# Editing a minibinder against thiol peroxidase

This site on thiol peroxidase mixes greasy and charged side chains, mostly on loops. A binder has to cover the exposed leucines and aromatic rings while accommodating the arginines and aspartates beside them.

Target sequence: MATITLQGNPIETNGNLPKTGEKAPDFSLAAIDLSRKSLADFEGKNLILNIFPSVDTGTCAASVKNFNKEAASLENTTILCISRDLPFAQSRFCGAEGIENVIMLSDYATGEFGKNYGLEITSGPLTGLHSRAIVIINTAGNVIYTEQVTETVNEPNYETALKAL

Starting binder, 82 residues: SMEMRLFFSLKSPGDLELFLRAEGVSEEKIAALREKYPELMKFIEENRDVDYLAPENAELFKKAREMMHKMFEDVEEILREN

Backbone model:
Amino acid sequence: MATITLQGNPIETNGNLPKTGEKAPDFSLAAIDLSRKSLADFEGKNLILNIFPSVDTGTCAASVKNFNKEAASLENTTILCISRDLPFAQSRFCGAEGIENVIMLSDYATGEFGKNYGLEITSGPLTGLHSRAIVIINTAGNVIYTEQVTETVNEPNYETALKAL
Amino acid sequence: SMEMRLFFSLKSPGDLELFLRAEGVSEEKIAALREKYPELMKFIEENRDVDYLAPENAELFKKAREMMHKMFEDVEEILREN
């Protein structure tokens, strides 16, 4: 259970992020075309999981745009932007912002990703949404980097995350 | 909760209707919902570009959640019946 803040007010998560060195928990997430994606769909790639409450907020939008730009310079790496937004909202955002280099995935239907990764918000007005986090998974399927962002409206530490690759 | 997932995903009244159609909800039920909440539909449209998590919008975020709560209860009921 992590204690984080929203606009300076304390809120809680359901657990803690996976530990570095552990095998990443699997997931089943909806893509924009409504197909389901799991770790097997990205076999052999490094994965950056960019996790946030919703694309319809300024900081979330900024994180997606930043990683979309950085993706062009990354070798053998796929960036997954993960929220509980409905897939149509993710598609609208990508179309409006010209997002082409990251994959939008949704935990809309079940919330099992957020629960299994220990990052579901459990108190305050964003209860049930994802907290802001970065998780990086190497080509062998092991977690090599995690960041639980303390203040929900702040951006993650992009430089530190990318250096872990 | 479904309420918060819908809150951020629905930037306009049309987004709500698109979501309901995708879930298989009839046009009759969609129209009934729209007509039940005309002032809320106007509020949603007028605030479509608001960043509700920005620090300056904390009071507006609270107001918007309070205004939308009853409609989202109706949406949940419609989806359970569908």

Every structure and outcome here comes from computation, and no affinity has been measured. Each candidate is compared with the parent, the best design up to that point.

## M4->L, L53->F and E76->K

When introduced together, M4->L, L53->F and E76->K are predicted to impair binding. In the parent, binder M4 rests on target L129, while binder L53 lies against target T57 and L126 and hydrogen-bonds through its backbone to target Q7. Binder E76 has no steady contact. The candidate yields no reliable pose, and no single edit can be blamed.

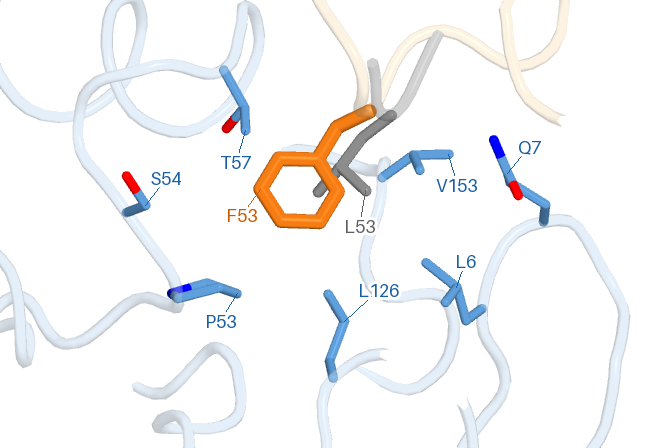
L53->F overlaid on the parent's pose near target Q7, T57 and L126, with the old side chain gray, the new one orange and target residues blue. These views use one predicted model apiece and draw its polar contacts as dashes; a bond that most other predictions lack is treated as absent in the text.

## F8->Q

Within the binder, F8->Q decreases predicted affinity. The parent's F8, on helix 1, sits among target S54, D56, T57, L126 and L129. With glutamine, the complex cannot be placed with confidence. A polar amide is probably a poor substitute for a broad ring covering those leucines.

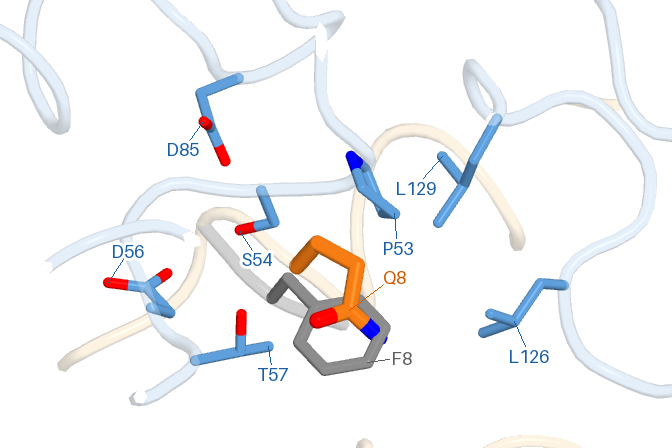
F8->Q among target S54, D56, T57, L126 and L129.

## R5->E, S9->L and L10->M

With R5->E, S9->L and L10->M, affinity is expected to decrease. Binder R5 lies against target R84 and Y108, hydrogen-bonding to the Y108 backbone but putting two positive charges close together. Binder S9 hydrogen-bonds to the backbone of target L86, and binder L10 touches target F88.

The candidate's pose is uncertain. Glutamate would remove the repulsion, but leucine lacks the serine hydroxyl, so one edit could be masking another.

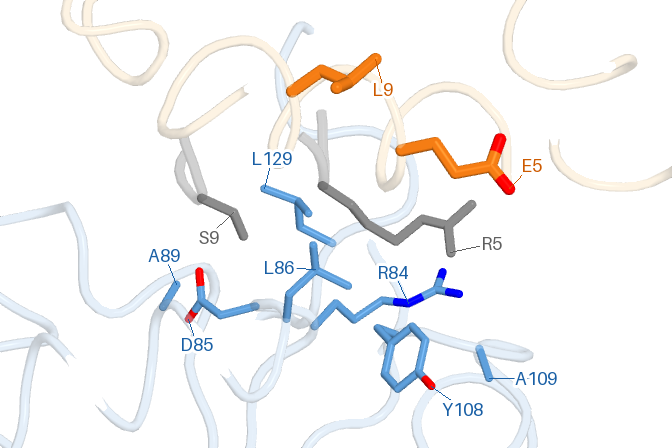
R5->E and S9->L near target R84, L86 and Y108.

## S1->M, M4->L and L6->K

Introducing S1->M, M4->L and L6->K impairs modelled binding. Binder S1 only grazes target T127 and G128, and binder L6 only grazes target L86. No dependable pose emerges. Both candidates carrying M4->L fare worse, which suggests that target L129 suits flexible methionine better than branched leucine, although the edit is never tested alone.

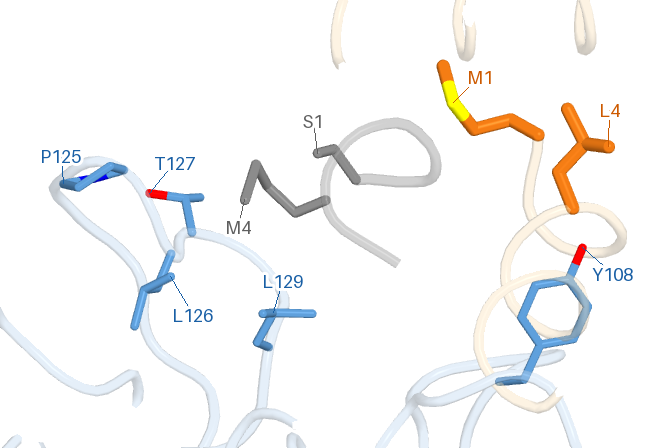
M4->L and S1->M overlaid on the parent's pose near target L126, T127 and L129.

## S1->E, F8->S and R65->M

Within the binder, the combination of S1->E, F8->S and R65->M lowers predicted affinity. It changes the peripheral S1, strips the ring from position 8 and replaces the helix 5 arginine that leans on target P125. The resulting pose is unreliable. Given the glutamine result, losing F8 is a plausible cause, though the other edits may contribute.

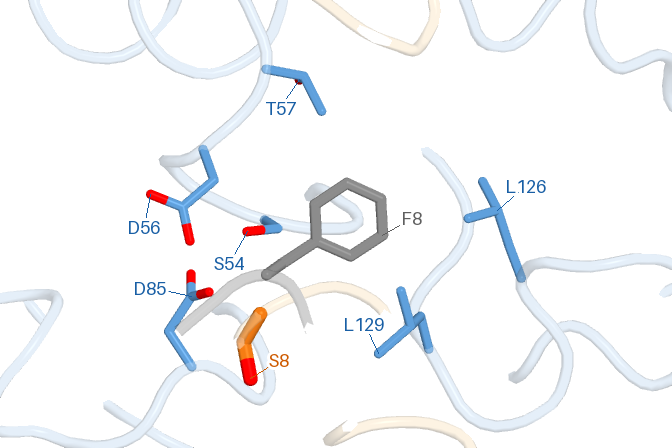
F8->S among target S54, T57, L126 and L129.

## M4->F, F8->M and L53->Y

In the event of M4->F, F8->M and L53->Y, affinity is predicted to fall. The parent uses these positions to cover target T57, L126 and L129, and the candidate has no well-defined pose. Since the replacements all offer nonpolar surface, shape may matter here as well as greasiness.

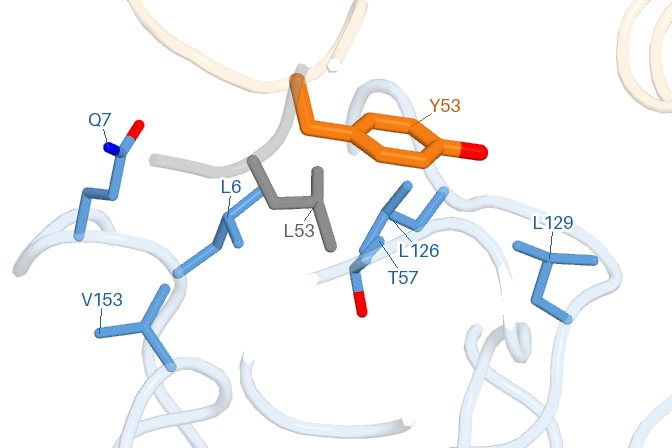
L53->Y near target Q7, T57 and L126.

## D15->I

When introduced into this binder, D15->I impairs predicted binding. Binder D15, on helix 2, touches target F88 and forms a salt bridge with target R92. The isoleucine version cannot be positioned reliably. Isoleucine could in principle lie against the ring, but it cannot pair with arginine, so the lost charge is the likely problem.

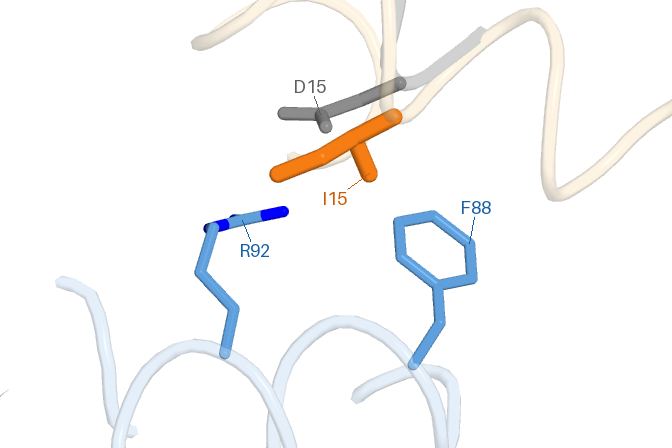
D15->I overlaid on the parent's pose beside target F88 and R92.

## F19->W

The F19->W change leaves predicted affinity about the same. Binder F19, also on helix 2, meets target L86 and F88. Tryptophan preserves the aromatic character, but the pose is too uncertain to show whether the larger ring fits. The parent keeps F19.

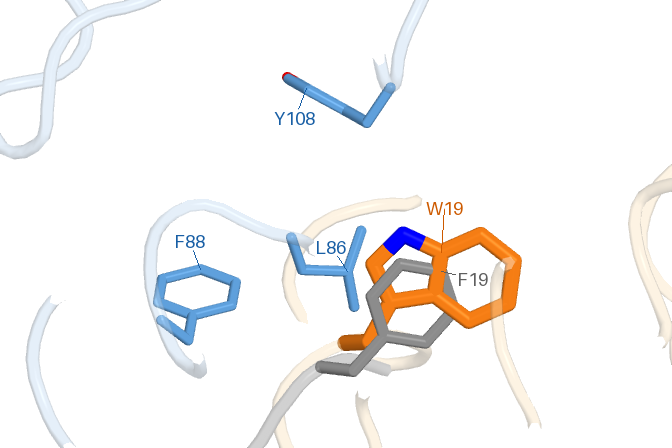
F19->W near target L86, F88 and Y108.

## R5->P

With R5->P, affinity is expected to increase greatly. Proline keeps the packing against target R84 and Y108, gives up the hydrogen bond to the Y108 backbone and removes the positive charge beside R84. Binder M2 now reaches target Y108, and binder M4 reaches target L126. Meanwhile, binder L18 leaves target F88, and binder D51 loses its contacts with target T57 and G58.

Relief of repulsion is a likely contributor. Proline's compact ring may also help, and helices tolerate it best near their start, as here. The earlier R5->E came with other edits, so it cannot separate charge from shape. This candidate becomes the parent.

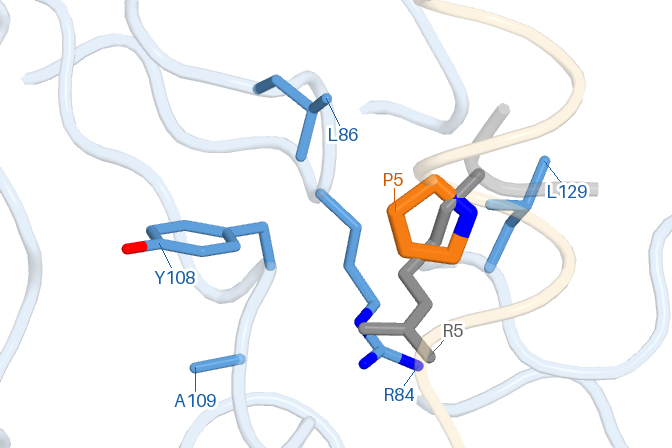
R5->P beside target R84, Y108 and L129.

## S9->D

Introducing S9->D severely impairs predicted binding. The parent's S9 fits against target L86 and hydrogen-bonds to its backbone, and no trustworthy pose remains with aspartate. Serine's small hydroxyl can donate a hydrogen bond, whereas a carboxylate cannot and is costly to bury near target D56 and D85. A need for a small donor would also fit the earlier result involving S9->L.

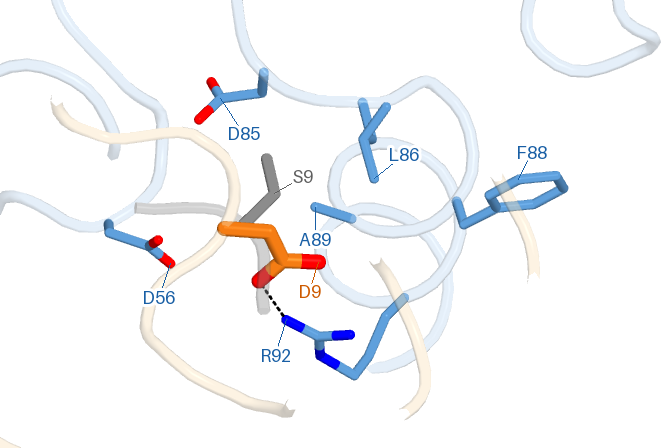
S9->D near target D56, D85, L86 and R92.

## L53->M

Within the binder, L53->M does little to predicted affinity. Both side chains lie against target T57 and L126 from a binder loop. Methionine also shows the backbone hydrogen bond to target Q7, which the current parent lacks, without an overall gain. Either aliphatic side chain seems adequate, and L53 stays.

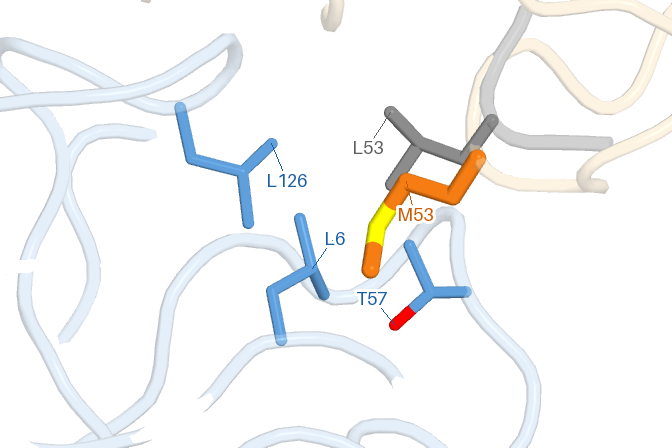
L53->M near target L6, T57 and L126.

## L18->M and P55->K

In the event of L18->M and P55->K, affinity is expected to increase. Binder L18 has no steady contact in the parent, whereas M18 reaches target F88. Loop position 55 merely brushes target Q7 before and after. Binder P5 gains target L129, while binder M4 loses target L126 and binder L10 loses target F88.

Methionine's longer reach toward the ring is a reasonable explanation, but the edits are not separated. Both carry forward.

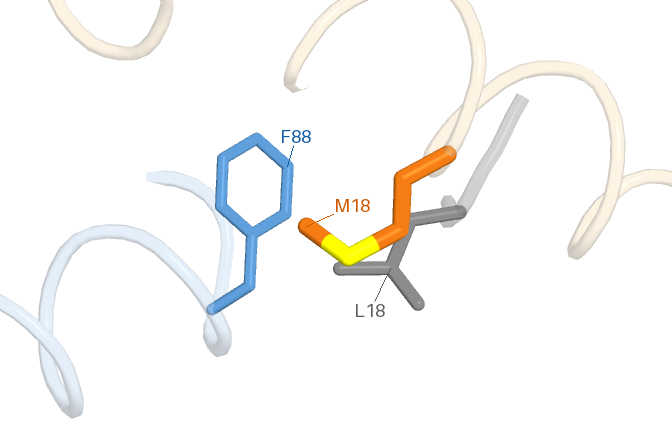
L18->M beside target F88.

## L40->M, A54->E and E59->P

Introduced together, L40->M, A54->E and E59->P improve modelled binding. Binder positions 40, on helix 4, and 59, on helix 5, make no steady target contact in either design. Binder A54 has a backbone hydrogen bond to target Q7, which E54 only skims. These contacts do not explain the gain. All three edits pass into the new parent.

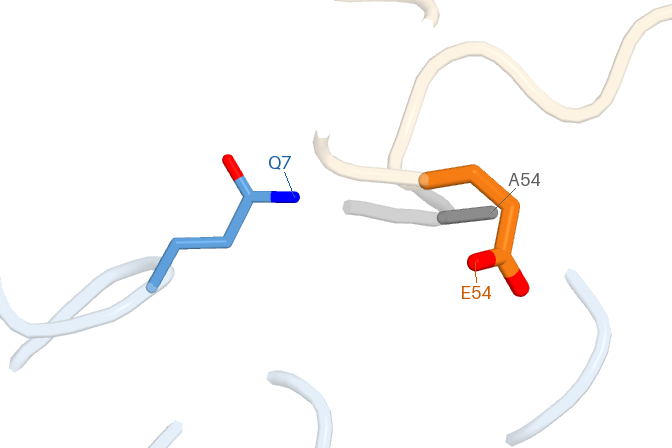
A54->E beside target Q7.

## E17->D

The E17->D change increases predicted affinity. It shortens an acidic side chain on binder helix 2, and neither version holds a contact with the target. Target F88 gains binder S9 as a neighbor and loses binder F19. Any benefit is presumably indirect, perhaps through a small shift of the helix. D17 is retained.

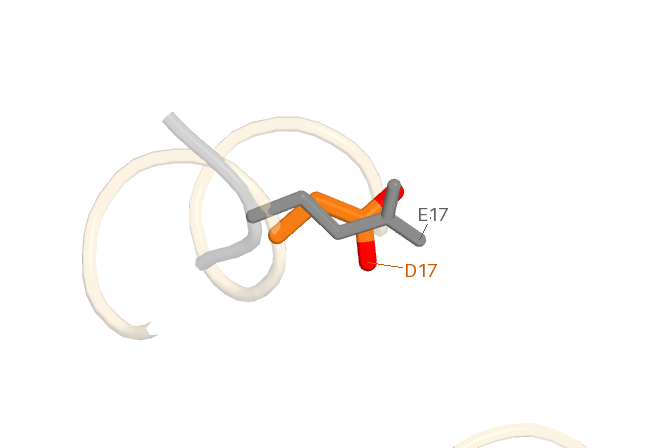
E17->D, with no target residue close enough to be drawn.

## G14->E

With G14->E, affinity is expected to stay about the same. Neither residue at this helix 2 position engages the target steadily, so the added charge has no evident partner. Binder F8 picks up a contact with target D56, to no clear benefit. The parent keeps G14.

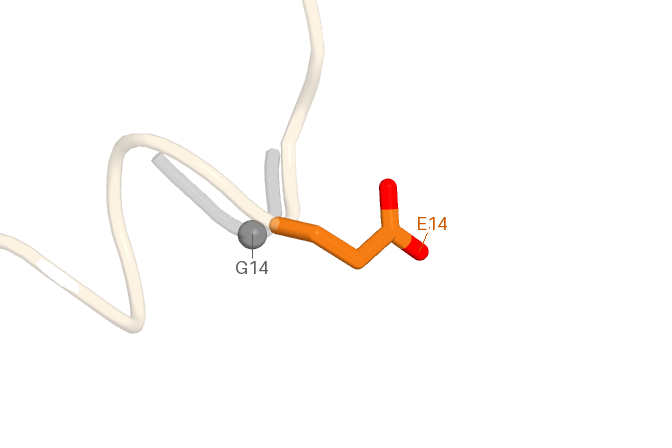
G14->E, with no target residue near enough to be shown.

## R65->Y

When introduced into this binder, R65->Y sharply impairs predicted binding. Binder R65 rests on target P125, but tyrosine makes no steady contact, and binder S9 also loses target F88. Arginine's long, flexible chain may reach the proline where a rigid ring cannot. Methionine here appeared only with other edits, so the role of charge remains open. R65 stays.

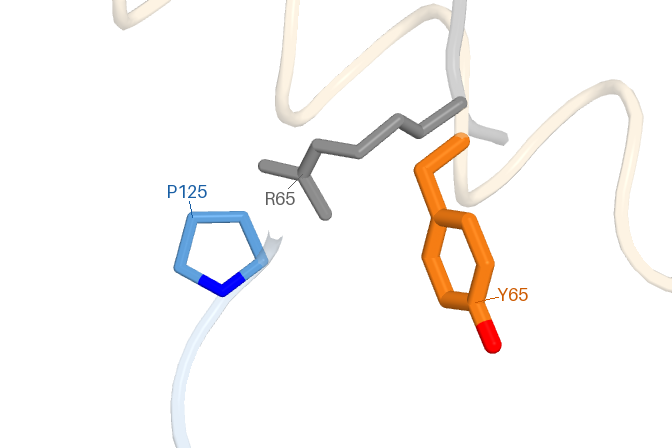
R65->Y near target P125.

## The resulting design

The best design carries R5->P, E17->D, L18->M, L40->M, A54->E, P55->K and E59->P. It is predicted to bind far better than the starting binder, and its interface is modelled with confidence.

Final sequence: SMEMPLFFSLKSPGDLDMFLRAEGVSEEKIAALREKYPEMMKFIEENRDVDYLEKENAPLFKKAREMMHKMFEDVEEILREN

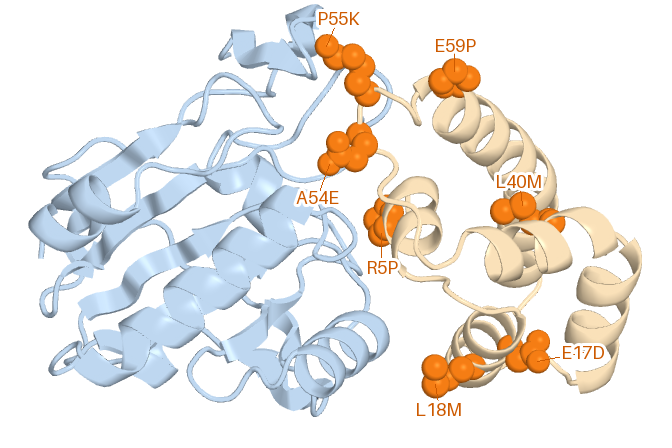
The whole final complex, with the target pale blue, the binder pale orange and side chains that differ from the start as orange spheres.

## What this target wants from a binder

The predictions favor well-fitted nonpolar cover over target T57, P125, L126 and L129. Binder F8 supplies a central aromatic ring, supported by M4, F61 and leucine or methionine at 53. The long R65 side chain reaches target P125. Beside target R84, compact, uncharged proline is strongly favored over arginine at binder position 5, with binder M2 covering target Y108.

Around target L86 and F88, the models favor a small hydroxyl at binder position 9 and nonpolar packing from M18 and F19. Binder D15 supplies the negative charge for target R92. Binder K11 pairs with target D56, and binder D51 hydrogen-bonds to the backbone of target G58, though neither is tested by an edit.

The predictions argue against arginine at binder position 5, polar replacements for F8, aspartate at 9, loss of the acid at 15 and tyrosine at 65. Aromatic rings at 4 and 53, and leucine at 4, are suspect only from combined edits. Positions away from the interface can also raise predicted affinity, for reasons the contacts do not reveal.